# Nanobody design against a thioredoxin family protein

Target, a thioredoxin family protein: MKLLVFTKKDCPNCPPAKKLAKDLEKDFLVVIYDISEVDSLAEAQFYGVMSTPSLILVDEYDKEIRSWRGTTPSKEEILKYKS

Starting nanobody, numbered sequentially along its chain: QVQLVESGGGLVQAGGSLRLSCAASGRTISNYNMGWFRQAQGKEREFVATIQAYGGDTYYTNSVKGRFTISRDDATNTVYLQMNSLKPEDTAIYYCAARESSLVTYRTGRLPERYWGQGTQVTVSS

Predicted starting complex, target first:
């Protein structure tokens, strides 16, 4: 199970998402993308990410389990999917 | 290598419908996440719709929800975009794209590959 975290440069709401991502590294495989970079933007487009921050929880098949698009959830809300 | 060739674009009046097809060759698309993207003149390419390889989950940009439907047929190696209730704002070059599932990395250690088609023009007149 992976947690995908999409951010960009000059994103005032992204620092809480980055902090949450780091706090969750012991619980999930966390991948942080900076969509200011071309390859990361391409990844965002395949998950239909249209705003930052966005957090997407996926299985090994890239199937979305849950997403938080344009917002940062609580740690407890994400931990409900650990199992 | 995967080659993607779009077809079905053209000129249509507002309120009309078109069905785009994306024929893939070189490899089967069964383990690829597939998508449609569009670029209007003078604008950046934007996401339209995607359909995931496994389970077939779909995602749409807000402006096309309820009007556009993405589908895939892995047996014919083809992806479709059914576009209904077309508006002049839908005018763009439409691109098919493929992104290999992360399963390839888990099974083989190889990074997922990515491919883009050449595009097909869709023009919606008022």
């Amino acid at each position: 199970m992976k947690l995908l975290v999409f951010t960009k440069k000059d994103c005032p709401n992204c620092p809480p998402a980055k902090k949450l991502a780091k706090d969750l590294e012991k619980d999930f495989l966390v991948v942080i993308y900076d969509i200011s970079e071309v390859d990361s933007l391409a990844e965002a487009q395949f998950y239909g990410v249209m705003s930052t921050p966005s957090l997407i929880l996926v299985d090994e098949y890239d199937k979305e389990i849950r997403s938080w698009r344009g917002t940062t959830p609580s740690k407890e809300e994400i931990l409900k999917y650990k199992s | 290598q995967v080659q993607l060739v779009e077809s079905g674009g053209g000129l249509v009046q507002a309120g009309g419908s078109l069905r785009l097809s994306c024929a893939a060759s070189g490899r089967t698309i069964s383990n690829y996440n597939m998508g449609w993207f569009r670029q209007a003149q003078g604008k950046e390419r934007e996401f339209v719709a995607t359909i995931q390889a496994y389970g077939g989950d779909t995602y749409y940009t807000n402006s096309v929800k309820g009007r556009f439907t993405i589908s895939r047929d892995d047996a014919t190696n083809t992806v479709y975009l059914q576009m209904n209730s077309l508006k002049p704002e839908d005018t763009a070059i439409y691109y098919c794209a493929a992104r290999e599932s992360s399963l390839v990395t888990y099974r083989t250690g190889r990074l997922p590959e990515r491919y883009w088609g050449q595009g097909t023009q869709v023009t919606v007149s008022s």

All structures and binding outcomes here are predictions from a modeled interface, not measurements.

## CDR2, CDR3 and the surface around target Phe46

Trial 1. With the starting nanobody as the parent, what does Y59F/R99Y/L103I do?

Prediction: Computed binding goes down sharply. In the parent, Arg99 forms salt bridges with target Glu43 and Asp62, Tyr59 hydrogen-bonds to target Glu64, and Leu103 rests against target Tyr61. The variant cannot be placed reliably, but losing both a positive charge and a hydroxyl group plausibly costs it those acidic partners.

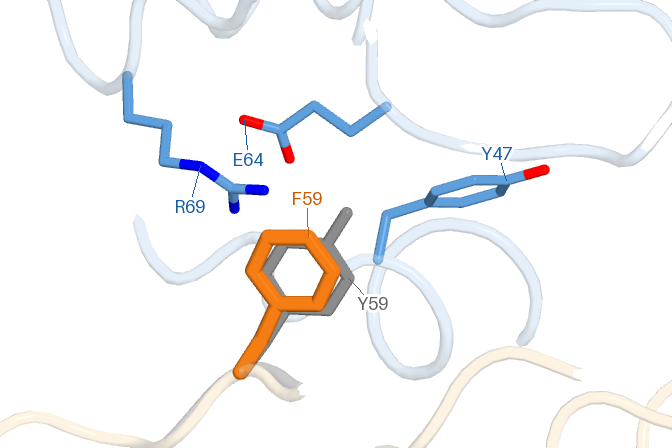
Y59F is overlaid on the parent's pose near target Tyr47, Glu64 and Arg69, with the old side chain gray, the new one orange and the target's residues blue. Here and below, any dashes link polar atoms that lie close in one sampled model; a bond that most other predictions lack is treated as absent in the text.

Trial 2. How does D57K/Y59V/A97R compare with the same parent?

Prediction: It is a poorer predicted binder, with an uncertain pose. The parent's Asp57 grazes target Lys63 and Glu64, and its Ala97 grazes target Phe46. Valine cannot reproduce the hydrogen bond of binder Tyr59, while a long, charged arginine may be hard to fit beside the target's aromatic ring.

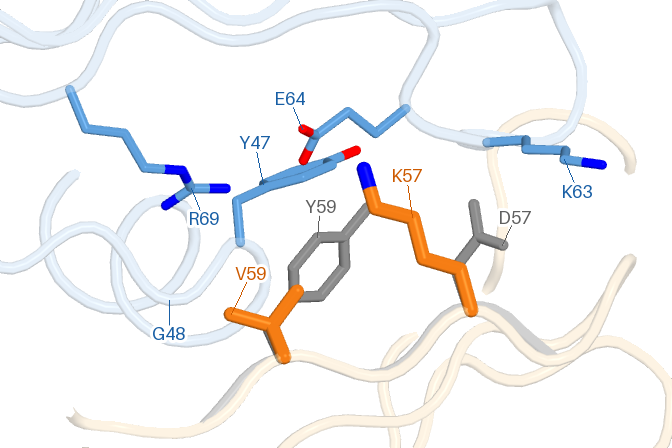
Y59V/D57K is overlaid on the parent's pose near target Tyr47, Lys63, Glu64 and Arg69.

Trial 3. What follows from G35D/T50G/E100S?

Prediction: The set is predicted to be severely damaging. Target Phe46 lies against the parent's Thr50 and just reaches its Gly35, whereas binder Glu100 has no steady partner. No dependable pose emerges, but removing the threonine side chain and adding a carboxylate nearby could leave that nonpolar ring in unsuitable surroundings.

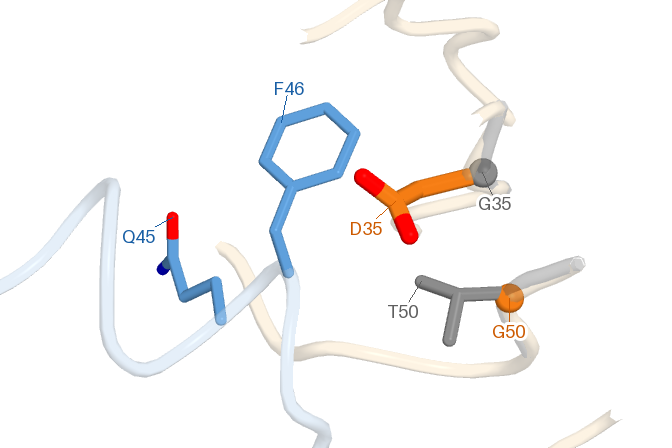
T50G/G35D is superimposed on the parent's pose beside target Gln45 and Phe46.

Trial 4. Which way does Q52R/L103F/R114H move predicted affinity?

Prediction: Predicted affinity decreases. The parent's Gln52 sits at the edge of target Phe46, Tyr47 and Asp62, and its Arg114 bonds to target Glu43 and the backbone of target Asp39. Larger side chains at binder positions 52 and 103 might crowd the interface, though without a trustworthy pose no single change can be blamed.

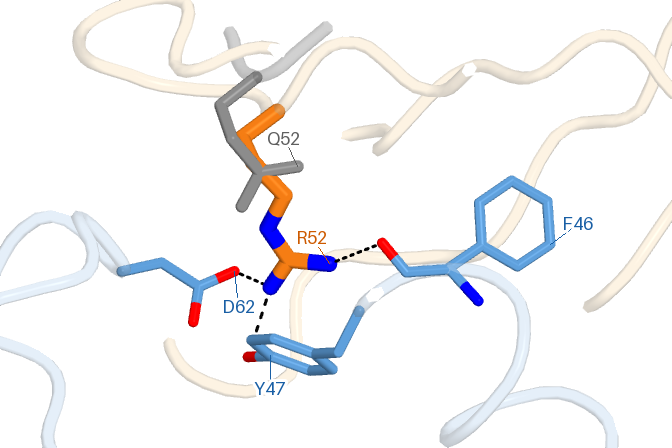
Q52R is shown with target Phe46, Tyr47 and Asp62.

## Contacts with the target's Glu60 to Glu64 loop

Trial 5. What is the effect of Y59K/L103A/Y106H?

Prediction: The combination is computed to be unfavorable. In the parent, Tyr59, Leu103 and Tyr106 lean on target Glu64, Tyr61 and Glu60, respectively. The new contacts are unresolved, but the replacements probably cover this loop less fully, and offering a lysine to an acidic region does not rescue the set.

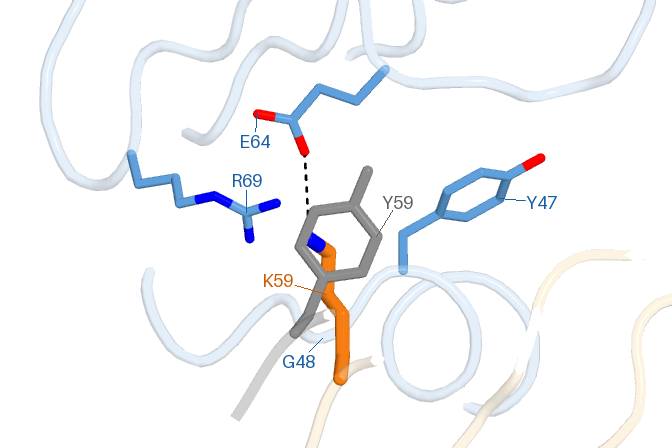
Y59K appears among target Tyr47, Gly48, Glu64 and Arg69.

Trial 6. How does the nanobody fare with Y59F/A97Y/R99K?

Prediction: Computed binding goes down, and the variant finds no convincing placement. Binder Phe59 lacks the hydroxyl for bonding to target Glu64. Lysine keeps the charge of binder Arg99 but not the broad guanidinium group that bridges target Glu43 and Asp62. These losses may matter, as may the bulk of binder Tyr97 beside target Phe46.

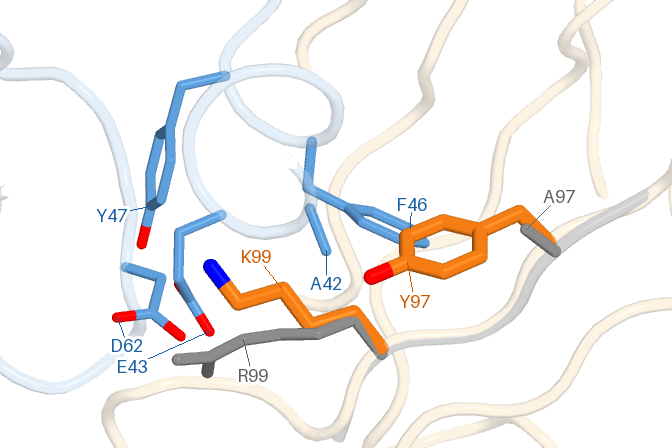
R99K/A97Y is overlaid on the parent's pose near target Glu43, Phe46 and Asp62.

Trial 7. What happens with Y59R/R99L/S102I?

Prediction: Predicted affinity decreases steeply. The parent holds target Asp62 through a salt bridge from Arg99 and hydrogen bonds from Ser102. Leucine and isoleucine side chains can supply neither, so the carboxylate may be left facing hydrocarbon. The aromatic ring of binder Tyr59 also disappears, and the resulting pose is too uncertain to separate these effects.

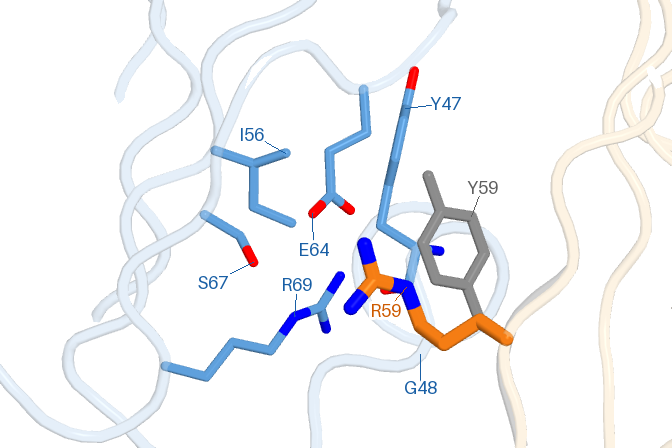
Y59R is superimposed on the parent's pose near target Tyr47, Glu64, Ser67 and Arg69.

Trial 8. Where does Q52N/S102G/L103R stand against the parent?

Prediction: The set is predicted to be damaging. Glycine removes the hydroxyl that binder Ser102 offers target Asp62, arginine puts a charge where binder Leu103 meets target Tyr61, and asparagine shortens the reach of binder position 52. A looser fit to the loop is plausible, although the variant's contacts cannot be established.

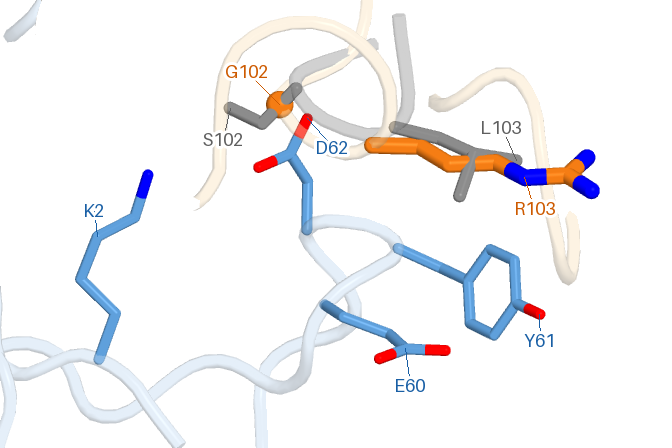
S102G/L103R is shown with target Lys2, Glu60, Tyr61 and Asp62.

Trial 9. What does D57N/S102K/R114T do to computed binding?

Prediction: Computed binding goes up greatly, and this variant becomes the parent. Binder Thr114 only brushes target Ala42 and Phe46, giving up arginine's bonds to target Asp39 and Glu43. Binder Lys102 loses serine's hydrogen bonds to target Asp62, and binder Asn57 hardly reaches target Glu64.

Elsewhere, binder Arg99 gains packing against target Ala42 but loses its salt bridge to target Asp62, and binder Tyr54 no longer rests on target Tyr61. These mostly lost contacts do not explain the improvement, and no one change can take the credit.

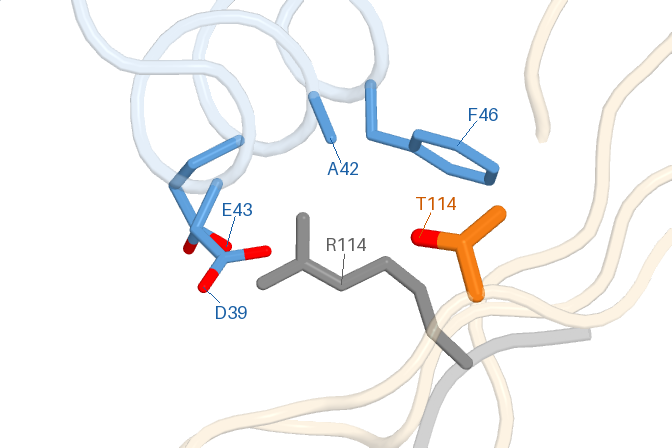
R114T is shown with target Asp39, Ala42, Glu43 and Phe46.

## The edges near target Asp39 and Lys63

Trial 10. On the parent carrying D57N/S102K/R114T, what does G55S/V104L/L111P do?

Prediction: It yields a poorer predicted binder. Binder Ser55 settles against target Lys63, which glycine only grazes. Binder position 104 still has no lasting contact, and Pro111 skims target Asp39 much as leucine does. The contacts leave the decline unexplained.

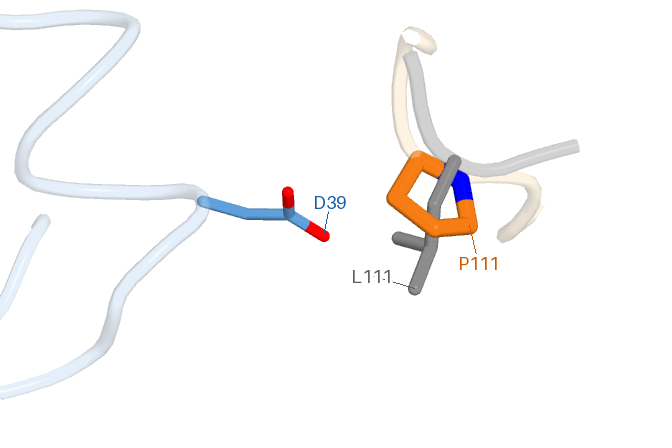
L111P is drawn beside target Asp39.

Trial 11. How does T108S/R110K/L111P compare with the parent?

Prediction: The set is predicted to be tolerated, with computed binding about level, and the parent is kept. Binder positions 108 and 110 make no persistent target contact before or after their conservative changes. Proline gives up the faint contact of binder Leu111 with target Asp39, which appears to matter little in this setting.

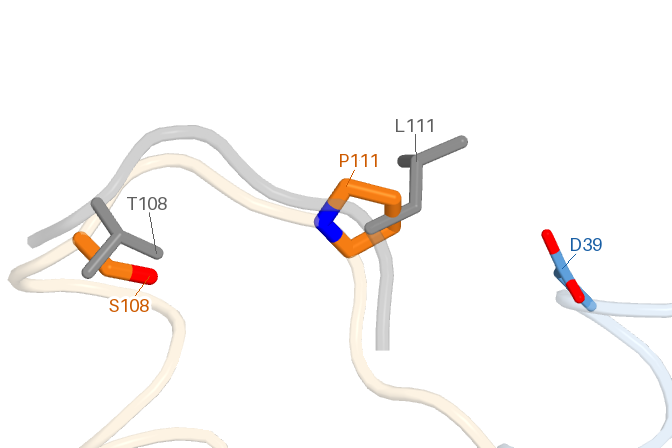
L111P/T108S is shown with target Asp39.

Trial 12. What results from G55S/L111P/E113Q?

Prediction: Predicted affinity decreases. Binder Ser55 again lies against target Lys63, Pro111 loses the light touch on target Asp39, and neither glutamate nor glutamine at binder position 113 engages the target steadily. No clear cause appears in the contacts. This trial shares G55S/L111P with trial 10, so restricted loop flexibility is one possibility, but the pair is not tested alone.

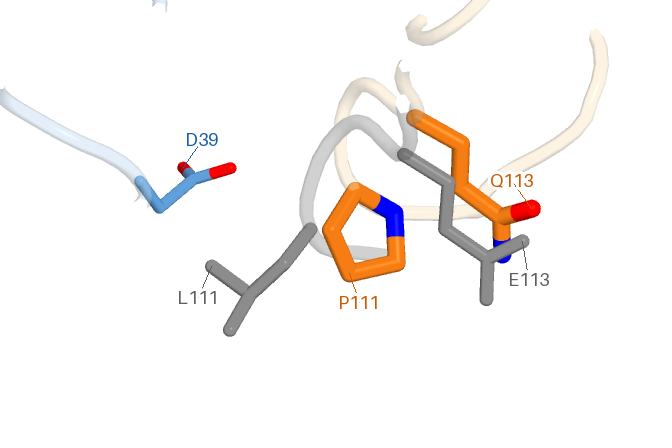
L111P/E113Q appears with target Asp39.

## Target Phe46 and the flanking charged residues

Trial 13. How does the parent respond to M34L/T50N/A97D?

Prediction: The changes are computed to be highly unfavorable. The parent's Thr50 both presses against target Phe46 and hydrogen-bonds to its backbone, with binder Met34 and Ala97 lightly touching the same residue. The variant has no reliable pose. Asparagine may fail to fill threonine's double role, and aspartate would be a poor neighbor for a nonpolar ring.

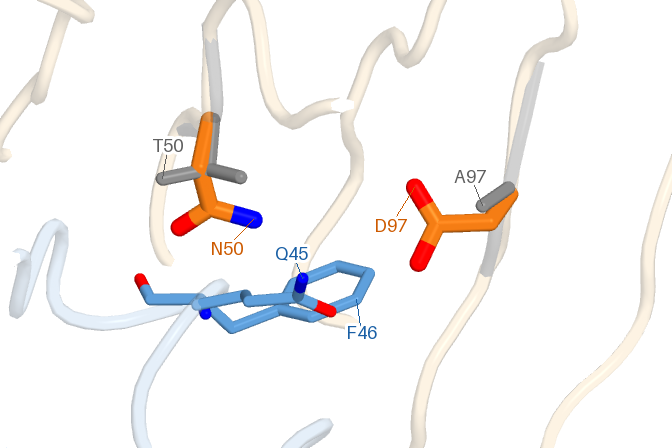
T50N/A97D is overlaid on the parent's pose beside target Gln45 and Phe46.

Trial 14. Which way does G55S/N57D/T108S move predicted affinity?

Prediction: Predicted affinity increases greatly, making this variant the new parent. Where binder Asn57 only brushes target Glu64, Asp57 hydrogen-bonds to that residue's backbone and forms both a salt bridge and a packing contact with target Lys63. Binder Ser55 rests against the same lysine, while Ser108 has no steady partner. Binder Arg99 also gains a salt bridge to target Asp39, and binder Leu103 gains packing against target Asp62.

Charge pairing with the lysine is a likely contributor, but context seems to matter. The starting nanobody has Asp57 without these bonds, and Ser55 appears in two poorer predicted binders that carry Asn57. The two residues may work together.

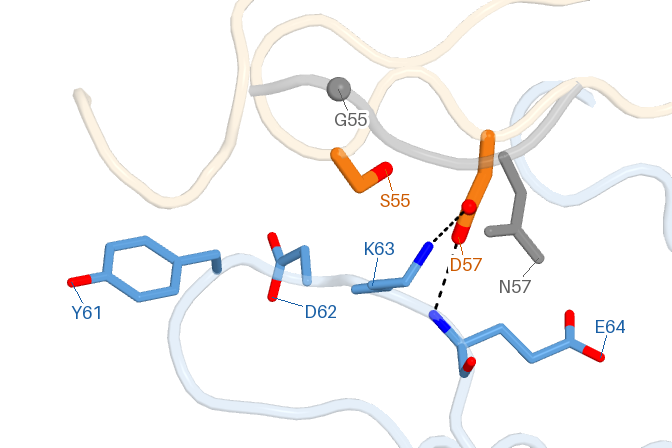
N57D/G55S is shown with target Tyr61, Asp62, Lys63 and Glu64.

Trial 15. With G55S/N57D/T108S carried forward, what does Y59D/K102L/L111F do?

Prediction: Computed binding goes down sharply. The parent's Tyr59 lies across target Tyr47, Gly48 and Arg69 and hydrogen-bonds to target Glu64, while its Lys102 and Leu111 meet target Glu43 and Asp39, respectively. The new arrangement is uncertain, but trading a ring for a carboxylate and removing a positive charge probably suits this acidic surface badly.

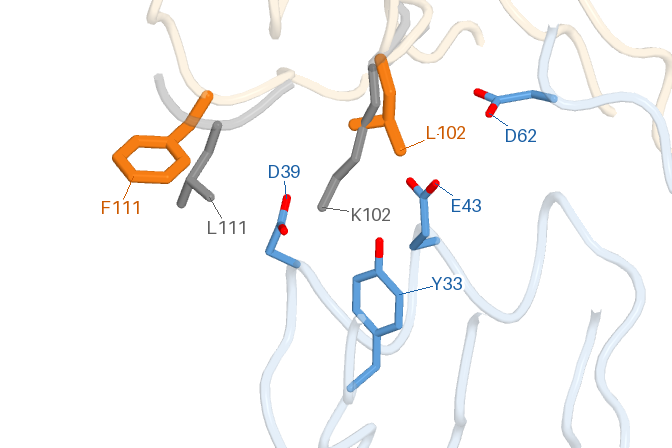
K102L/L111F is superimposed on the parent's pose near target Tyr33, Asp39, Glu43 and Asp62.

Trial 16. What is the effect of N33T/T50S/R99G?

Prediction: The variant is a much poorer predicted binder, with no well-defined pose. In the parent, all three residues pack around target Phe46. Binder Arg99 also forms salt bridges with target Asp39 and Glu43, which glycine cannot make. Serine keeps threonine's hydroxyl but drops its methyl group, so lost packing may compound the lost charge pairing.

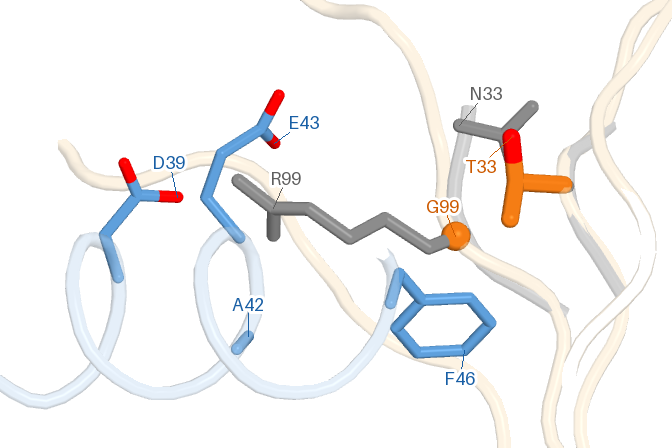
R99G/N33T is overlaid on the parent's pose near target Asp39, Ala42, Glu43 and Phe46.

## The whole interface

The best design comes from trial 14. It differs from the start by G55S/S102K/T108S/R114T and is a far better predicted binder, with a confidently modeled interface.

Its sequence: QVQLVESGGGLVQAGGSLRLSCAASGRTISNYNMGWFRQAQGKEREFVATIQAYSGDTYYTNSVKGRFTISRDDATNTVYLQMNSLKPEDTAIYYCAARESKLVTYRSGRLPETYWGQGTQVTVSS

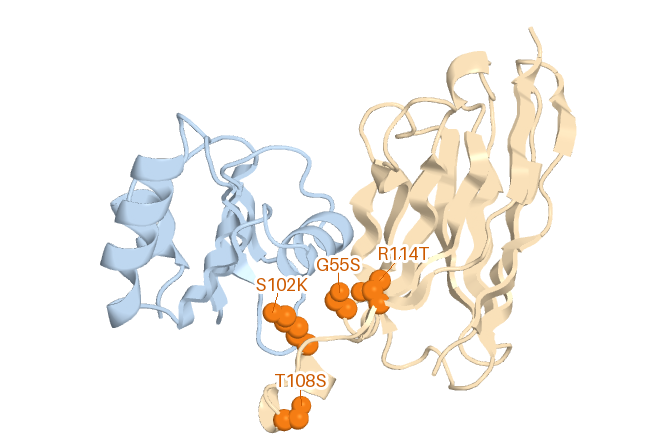
The final complex has the target in pale blue and the binder in pale orange, with side chains that differ from the start as orange spheres.

The predictions favor a snug fit around target Phe46, supplied by binder Asn33, Phe37, Thr50 and Arg99, with binder Thr50 and Gln52 hydrogen-bonding to its backbone. Aromatic and nonpolar side chains extend the packing: binder Phe47 meets target Gly48 and Met50, binder Leu103 meets target Tyr61, and binder Tyr59 covers target Tyr47 while bonding to target Glu64.

They also favor locally matched charges: arginine at binder position 99 for target Asp39 and Glu43, and aspartate at 57, alongside serine at 55, for target Lys63. Binder Lys102 and Thr114 arrive with a large predicted gain, though their separate roles are unresolved.

The predictions disfavor every set that replaces binder Thr50, Tyr59, Arg99 or Leu103, even conservatively, or puts bulk or charge at binder Gly35 or Ala97 beside target Phe46. Because those changes always come in groups, each is best treated as a risk to avoid rather than a proven cause.